Student: The target is a GNAT family N-acetyltransferase from Latilactobacillus. The site covers its N-terminal segment and neighbouring loops, strands and helix.

Target: MFIETANLTDIGALTTLYQALTTEMHAFQPTNYQEKSSPDFFTWKMMVEDKRQTVYITRNQDQITSFCHVTTAQTSPSNLFISHQFAYVTALYVHPDYRRQGLATVLLVQARTWQSKKQLAFLELTVLGNNQSALQLYQKLGFVTQNQTLRQI

Starting antibody Fv: VH: EVQLLESGGGLVQPGGSLRLSCAASGFTFSKYFMSWVRQAPGKGLEWVSSISRSGDVTYYADSVKGRFTISRDNSKNTLYLQMNSLRAEDTAVYYCARLVPSSGSIFYYFDVWGQGTTVTVSS VL: QAVLTQPASLSASPGASASLTCTLRSGISVGDSYIYWYQQKPGSPPQYLLRYYSDSNKQQGSGVPSRFSGSKDASANAGILLISGLQSEDEADYYCMIWHDNEMVFGGGTKLTVL

Predicted starting complex, target first:
């Protein structure tokens, strides 16, 4: 299975997949996420064309089967922190019909390659606290927890 | 008619460099993944490298990583292979091949092959 | 240990059938593999023949005669290319291919001789 970068003609299909992602995030945390939400066209265009970020996809013929958005991020400018520029995965989604075939793994490996090519300090992402399946995958790939956000109920 | 035509093969000394080209015609080149596959004299087929439609993602066999660079120019319908630090074991016929996805699968296969160009690495 | 193993040669008579095997390394299940087959005649590039995953998930290459077919032998952990009604033009090298560790890997090839 091979990965490619998205282009502008992919935005329609990516919008549909992103809306499916946010609907699943809403199902995990209904009080935090809107369902069927997606970046607008201008935001997608920047995600695809800006050299400080990229969208990796997998495809079966004309269908986009998975995607990953990775961007450059910076540590807060506070003097409390050692300053870094790093790669951050903002979104990762595999179409349900193509799950359990290693697509998330190959996308994350490609994001790691992008991080290295951009000479960025590390690769980070955020996982929803109750999404145990995703957490187990990331741990197998060598991700370790840096922070936890706790909310009093 | 879909055609792939390789060029740039020849005789080169160990440690030398060559650049192979593959001219594509009869199809929309920018809509396809492309590959190089080689065959040493009297031996079997070996996948060398593949490249995404835009050229932004590349793949290499371990035997060539760090020495070979695949690239493409979609405005010229041309695939390239820059081969550096050549070794005797790189001696082969090099084929340009078009990749297509398998229906009902996430995998690709080679549907169209070029005629090949011969690279000989010898002192 | 090679990922794919093919016998180096096979002979068969015109009109007979030939069964070409492609054995996967221990630890790689043929049941989980798409097996691709290519034919190469002397002095020519390879040509795609067919792929086989299951009877409901297979594909014949364009212009490839129906006497070429794929199958699997699960007990031998092998893909099979069957060529029935052998003709003299079937004399060629035959390669299997799979995807393994996100790479395309070929077998060593079988030279089929039609006597």
């Amino acid at each position: 299975m091979f990965i490619e970068t998205a282009n502008l003609t992919d935005i329609g299909a990516l919008t549909t997949l992103y809306q499916a992602l946010t609907t699943e995030m809403h199902a995990f945390q209904p009080t935090n996420y809107q369902e069927k939400s997606s970046p607008d066209f201008f935001t997608w265009k920047m995600m695809v064309e800006d050299k400080r970020q990229t969208v990796y996809i997998t495809r079966n013929q004309d269908q986009i089967t998975s995607f990953c958005h990775v961007t450059t991020a910076q540590t807060s400018p506070s003097n409390l922190f050692i300053s870094h520029q790093f790669a951050y995965v903002t979104a990762l989604y595999v179409h349900p019909d193509y799950r359990r075939q290693g697509l998330a793994t190959v996308l994350l490996v490609q994001a790691r390659t992008w991080q290295s090519k951009k000479q960025l300090a590390f690769l980070e992402l955020t996982v929803l606290g109750n999404n145990q399946s995703a957490l187990q995958l990331y741990q197998k790939l060598g991700f370790v927890t840096q922070n936890q956000t706790l909310r009093q109920i | 008619e879909v055609q792939l035509l390789e060029s740039g093969g020849g005789l080169v000394q160990p440690g030398g460099s060559l650049r192979l080209s593959c001219a594509a015609s009869g199809f929309t080149f920018s809509k396809y993944f492309m590959s190089w596959v080689r065959q040493a004299p009297g031996k079997g087929l070996e996948w060398v490298s593949s490249i995404s439609r835009s050229g932004d993602v590349t793949y290499y066999a371990d035997s060539v990583k760090g020495r070979f660079t695949i690239s493409r120019d979609n405005s010229k319908n041309t695939l390239y292979l820059q081969m550096n630090s050549l070794r005797a074991e790189d001696t082969a016929v090099y084929y340009c091949a078009r990749l297509v996805p398998s229906s009902g699968s996430i995998f690709y296969y080679f549907d169209v092959w070029g005629q090949g160009t011969t690279v000989t690495v010898s002192s | 240990q090679a990922v794919l193993t093919q016998p180096a040669s096979l002979s068969a008579s015109p009109g007979a059938s030939a069964s070409l095997t492609c054995t996967l390394r221990s630890g790689i299940s043929v049941g989980d593999s798409y097996i691709y087959w290519y034919q190469q005649k002397p002095g020519s590039p390879p040509q795609y023949l067919l792929r086989y995953y299951s009877d409901s998930n297979k594909q014949q290459g364009s212009g490839v005669p129906s006497r070429f077919s794929g199958s699997k032998d699960a007990s031998a952990n092998a893909g099979i290319l069957l060529i029935s009604g052998l003709q003299s033009e079937d004399e060629a090298d035959y390669y299997c291919m799979i995807w393994h560790d996100n790479e395309m890997v070929f077998g060593g090839g079988t030279k089929l001789t039609v006597l």

Tutor: All structures and binding changes here are computed, not measured at the bench. Binder residues carry HC or LC for heavy or light chain, numbered sequentially along each; unlabelled residues are the target's.

Student: HC Ser102 grazes Asn60, HC Ile106 packs against Met1, Tyr98, Gln101 and Leu103, and HC Phe107 touches Met1. Should I expect HC Ser102 to Asp, HC Ile106 to Pro and HC Phe107 to Tyr to change binding?

Tutor: Yes, much for the worse, in the prediction. No reliable pose emerges, though proline may distort the loop.

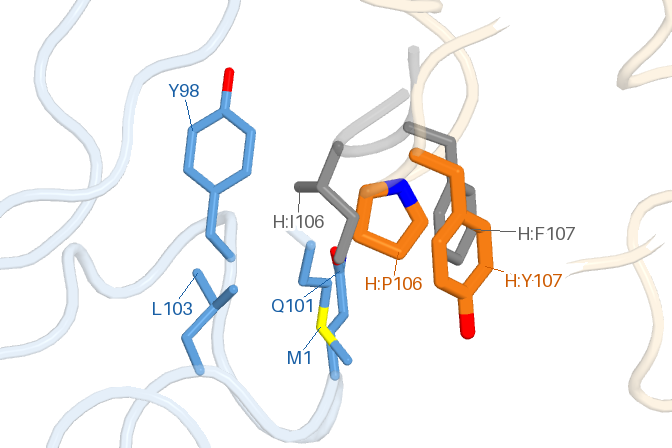
HC Ile106 to Pro and HC Phe107 to Tyr (old gray, new orange), with target Met1, Tyr98, Gln101 and Leu103 (blue). Here and below, any dashes link polar atoms that lie close in one sampled model; the text follows the consensus of the predictions, so the two can differ.

Student: HC Val57 rests on Ile3, Glu4 and Tyr56. What happens with HC Val57 to Thr, HC Ile106 to Thr and HC Phe107 to His?

Tutor: Predicted binding drops steeply, leaving the placement uncertain. Making these side chains more polar may weaken their packing.

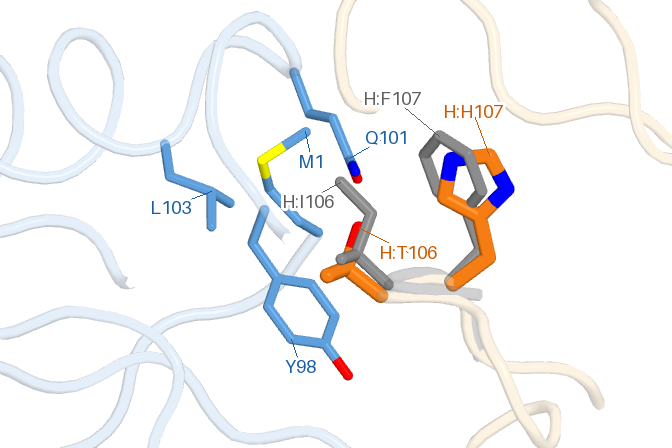
HC Ile106 to Thr and HC Phe107 to His, near target Met1 and Leu103.

Student: HC Phe33 contacts Phe2 and Glu4; LC Met104 also meets Phe2. Do HC Phe33 to Tyr, HC Ile106 to Asn and LC Met104 to Trp improve or worsen binding?

Tutor: They are predicted to worsen it greatly. There is no trustworthy pose, but tryptophan might crowd Phe2.

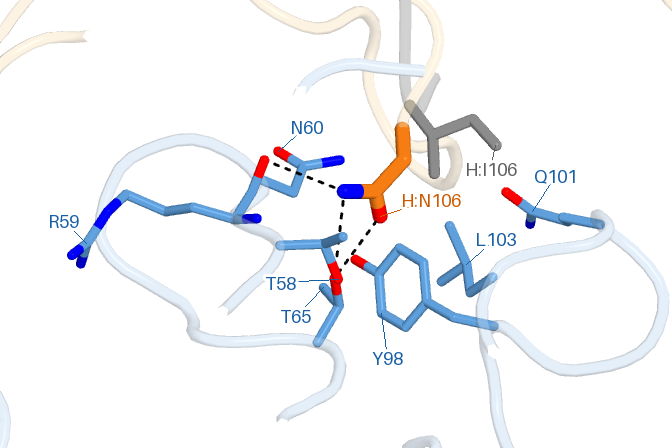
HC Ile106 to Asn, near target Thr65, Tyr98 and Leu103.

Student: LC Glu103 has no steady contact. True or false: HC Ile106 to His, LC Glu103 to Arg and LC Met104 to Leu would boost affinity.

Tutor: True, predicted affinity rises, and this mutant becomes the working design. HC His106 hydrogen-bonds to Thr65 and reaches Arg59 and Asn60, keeping Met1, Tyr98 and Leu103. LC Leu104 stays against Phe2, while HC Pro101 leaves Gln61. Histidine may suit this partly polar patch, but no replacement is isolated.

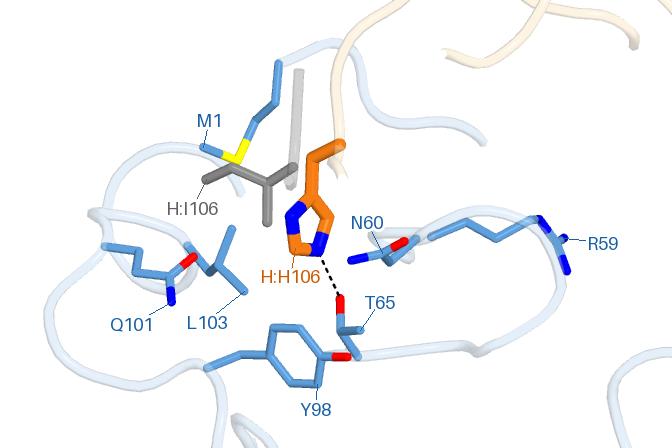
HC Ile106 to His, near target Arg59, Asn60 and Thr65.

Student: HC Ser102 now lacks a steady partner. Which way does affinity move with HC Ser102 to Asp?

Tutor: Sharply downward, as modelled. The aspartate skims Asn60, and HC His106 loses Tyr98, so the charge may unsettle this version of the loop.

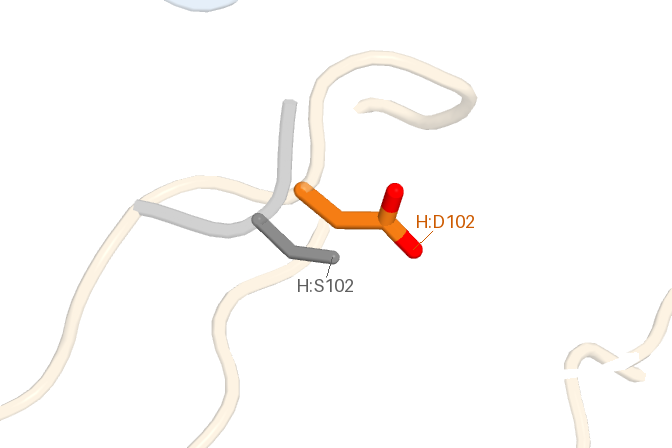
HC Ser102 to Asp, with no target residue close enough to draw.

Student: HC Ser105 brushes Arg59, Asn60 and Gln61; LC Trp99 lies against Met1 and Phe2. Would HC Ser105 to Thr, HC Phe107 to Tyr and LC Trp99 to Tyr leave binding intact?

Tutor: No, computed binding is far weaker. Both tyrosines retain the packing, LC Tyr99 hydrogen-bonds to Met1's backbone, and HC Thr105's backbone bonds to Asn60. These contacts don't explain the loss.

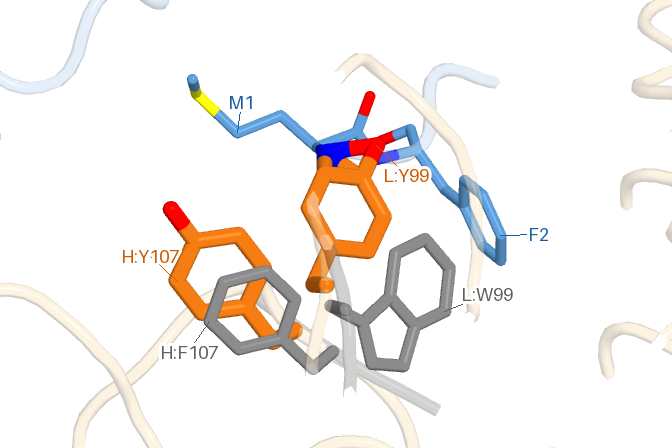
LC Trp99 to Tyr and HC Phe107 to Tyr, beside target Met1 and Phe2.

Student: HC Ser52 touches Glu4, while HC Ser54 hydrogen-bonds to Thr5 and LC Asn102 to Met1's backbone. What happens with HC Ser52 to Ile, HC Ser54 to Phe and LC Asn102 to Ser?

Tutor: Binding is expected to fall heavily, and no dependable pose appears. Added bulk and lost hydrogen bonds are plausible causes.

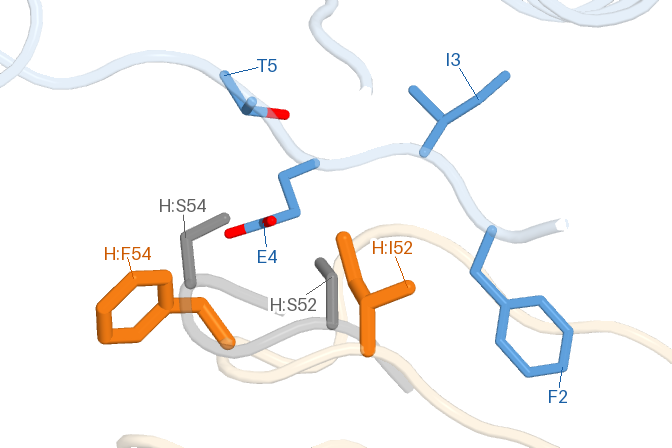
HC Ser52 to Ile and HC Ser54 to Phe, near target Glu4 and Thr5.

Student: HC Tyr108 makes no lasting contact. Do HC Ser102 to Asp, HC Ser105 to Thr and HC Tyr108 to Leu improve or worsen binding?

Tutor: They improve predicted binding and join the working design. HC Leu108 reaches Phe2, HC Thr105 grazes Asn60 and Gln61, and HC Asp102 has no steady partner. Since that aspartate hurts alone, its companions may change how the loop accommodates it.

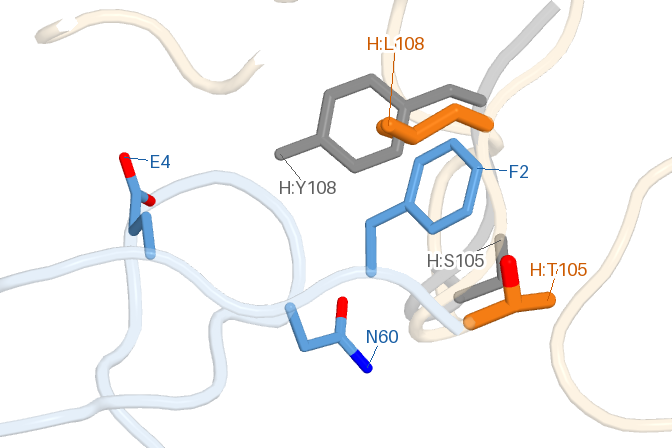
HC Ser105 to Thr and HC Tyr108 to Leu, with target Phe2, Glu4 and Asn60.

Student: HC Val57 now touches Glu4 and Tyr56, HC Leu99 meets Phe2, and HC Gly104 skims Asn60 and Gln61. True or false: HC Val57 to Leu, HC Leu99 to Val and HC Gly104 to Arg would raise affinity.

Tutor: False; modelled affinity plunges, without a convincing pose. Altered packing or reduced loop flexibility could be responsible.

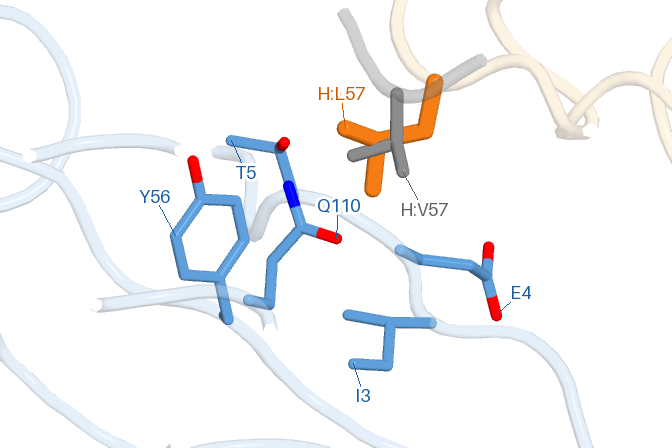
HC Val57 to Leu, near target Ile3, Glu4 and Tyr56.

Student: HC Arg53 forms a salt bridge with Glu4 but sits near the positive Arg59. Where does affinity go with HC Arg53 to Asn, HC Leu108 to Val and LC Asn102 to Val?

Tutor: Far downward, by prediction. The pose is uncertain, but losing the salt bridge and the bond to Met1 may outweigh any relief from repulsion.

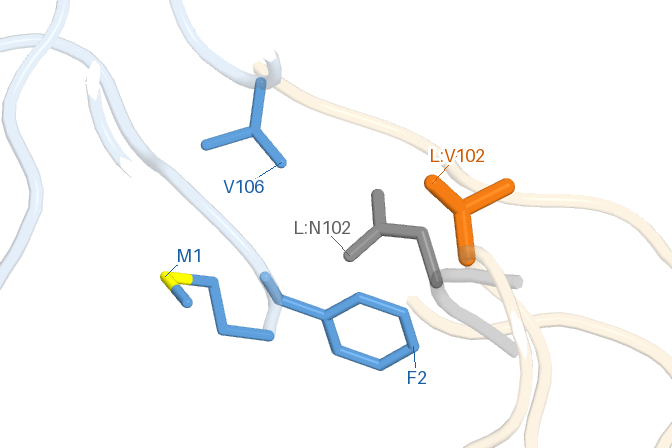
LC Asn102 to Val, overlaid on the earlier pose, with target Met1, Phe2 and Val106.

Student: Should I expect LC Trp99 to Tyr alone, against Met1 and Phe2, to change binding?

Tutor: Yes, predicted binding improves, so the working design takes it. Tyrosine keeps both partners, HC Phe33 gains Ile3, and HC Leu108 loses Phe2. The smaller ring may let the N-terminus settle better, though its earlier failure in combination suggests that context matters.

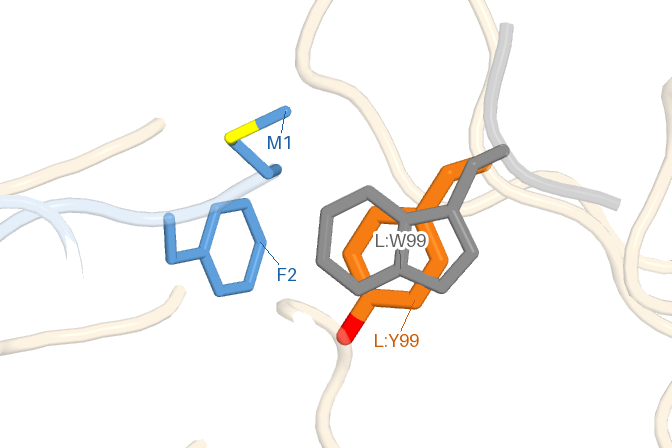
LC Trp99 to Tyr, beside target Met1 and Phe2.

Student: HC Phe33 and HC Val57 both touch Ile3 and Glu4, and HC His106 packs broadly around Thr65. What happens with HC Phe33 to Tyr, HC Val57 to Asn and HC His106 to Asn?

Tutor: Computed binding falls sharply, and the pose shifts. Each new side chain hydrogen-bonds, but HC Arg53 trades Glu4 for Asp62, and HC Asn106 misses Thr58, Arg59, Asn60 and Tyr98. The new bonds apparently cannot make up for lost packing.

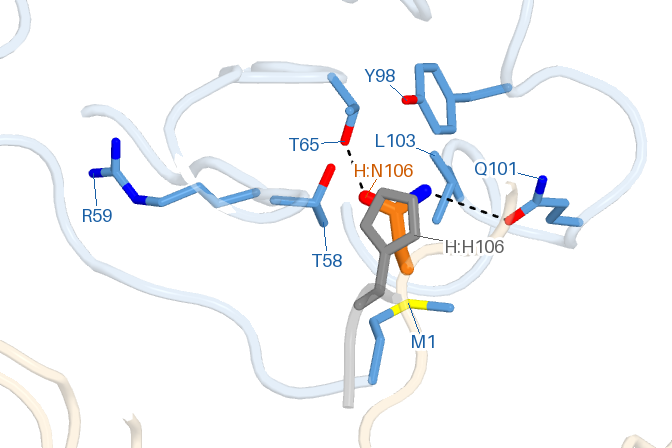
HC His106 to Asn, near target Thr58, Thr65 and Tyr98.

Student: LC His100 has no consistent contact. Does LC His100 to Asp improve or worsen binding?

Tutor: It greatly worsens predicted binding. The aspartate has no steady partner either. Elsewhere, HC Leu108 regains Phe2 while HC Trp47 loses it, and HC His106 leaves Thr58. The effect looks indirect, without a clear explanation.

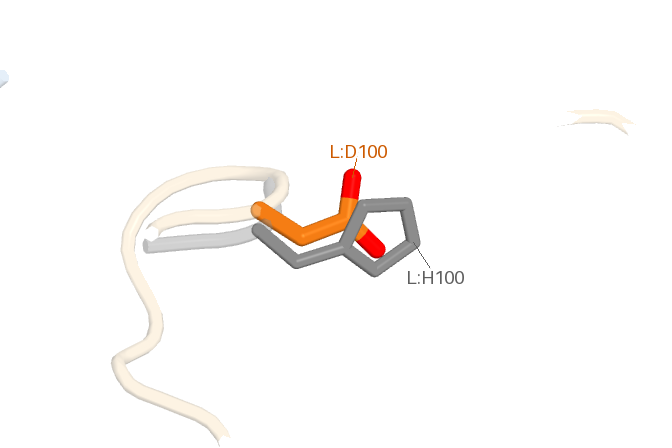
LC His100 to Asp, with no target residue close enough to draw.

Student: HC Tyr59 touches Phe2 and hydrogen-bonds to Ile3's backbone; HC Gly104's backbone now bonds to Asn60. True or false: HC Tyr59 to Phe, HC Gly104 to Tyr and HC His106 to Ser would boost affinity.

Tutor: False; expected affinity is much lower. Both bonds disappear. HC Ser106 bonds to Thr65 and, through its backbone, Gln101, but packs only against Leu103, probably underfilling the patch.

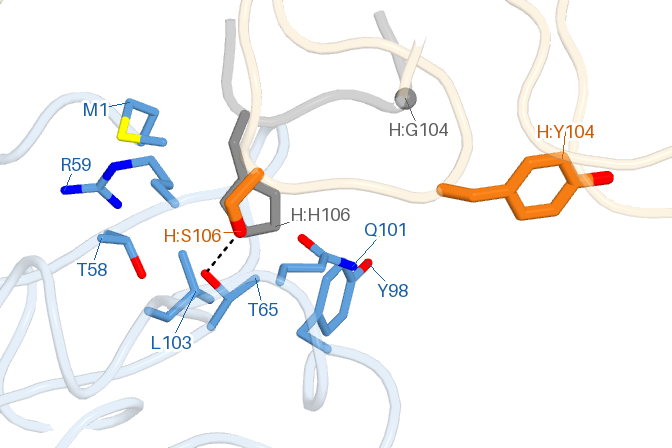
HC His106 to Ser and HC Gly104 to Tyr, near target Thr65, Gln101 and Leu103.

Student: Along Met1 through Glu4, which way does affinity move with HC Ser52 to Lys, HC Tyr59 to Ala and LC Tyr99 to Asp?

Tutor: Steeply downward in the prediction, with no credible pose. Stripping aromatic rings from around Phe2 may contribute.

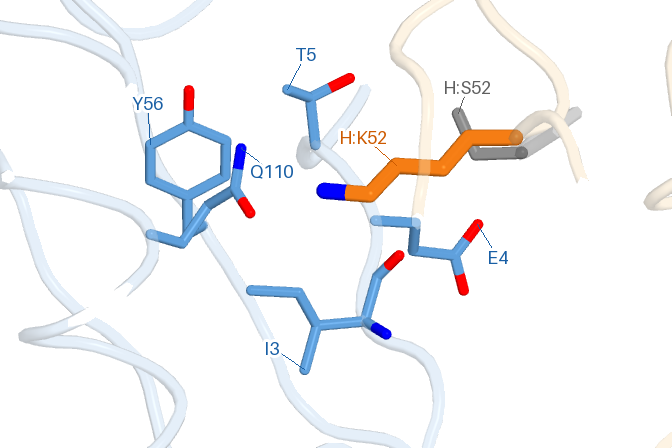
HC Ser52 to Lys, overlaid on the earlier pose, with target Ile3, Glu4 and Thr5.

Student: HC Phe107 still rests on Met1. Would HC Phe107 to Trp leave binding intact?

Tutor: No, modelled binding becomes far weaker. Tryptophan keeps Met1, but HC Trp47 loses Phe2, suggesting that the larger ring disturbs nearby packing.

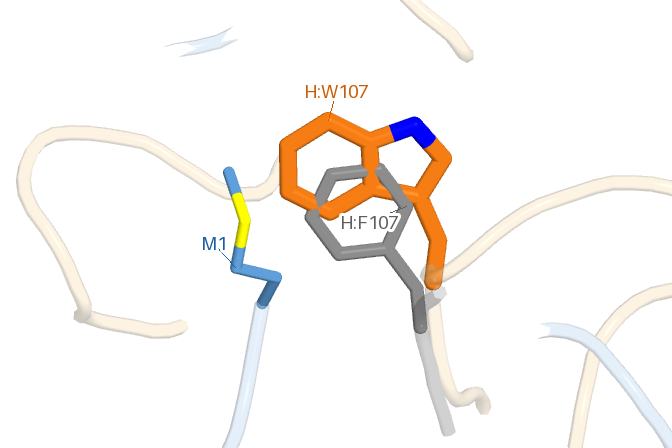
HC Phe107 to Trp, beside target Met1.

Student: Which design comes out best?

Tutor: The one carrying HC Asp102, HC Thr105, HC His106, HC Leu108, LC Tyr99, LC Arg103 and LC Leu104. It is predicted to bind far better than the start, with a confidently modelled interface.

Final design: VH: EVQLLESGGGLVQPGGSLRLSCAASGFTFSKYFMSWVRQAPGKGLEWVSSISRSGDVTYYADSVKGRFTISRDNSKNTLYLQMNSLRAEDTAVYYCARLVPDSGTHFLYFDVWGQGTTVTVSS VL: QAVLTQPASLSASPGASASLTCTLRSGISVGDSYIYWYQQKPGSPPQYLLRYYSDSNKQQGSGVPSRFSGSKDASANAGILLISGLQSEDEADYYCMIYHDNRLVFGGGTKLTVL

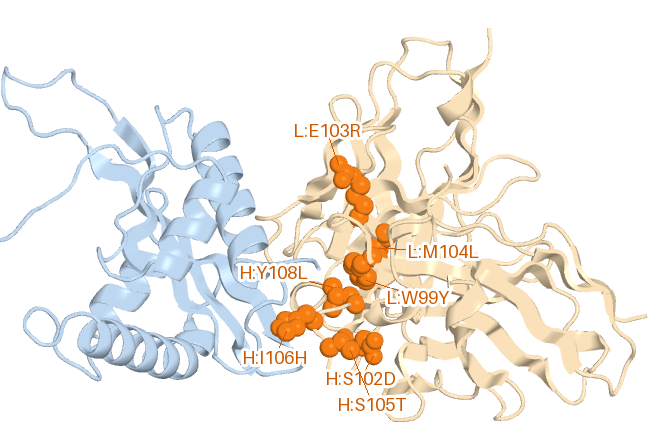
The final complex, with the target pale blue, the binder pale orange and changed side chains as orange spheres.

Student: What does this target want from a binder?

Tutor: The predictions favor a hydrophobic cradle for Met1 and Phe2: rings at HC Phe33, HC Trp47, HC Tyr59, HC Phe107 and LC Tyr99, supported by HC Leu99 and LC Leu104. Alongside it, they favor positive HC Arg53 facing Glu4, small hydrogen-bonding HC Ser54 and HC Asp56 at Thr5, and HC Gly104's backbone at Asn60. At HC position 106, the preferred designs have histidine, which both fills the patch and bonds to Thr65.

They argue against tryptophan at HC position 107, aspartate at LC position 100, and aspartate introduced alone at HC position 102. Less certainly, since those replacements come in groups, they disfavor enlarging the small interface residues or trading broad packing for extra hydrogen bonds.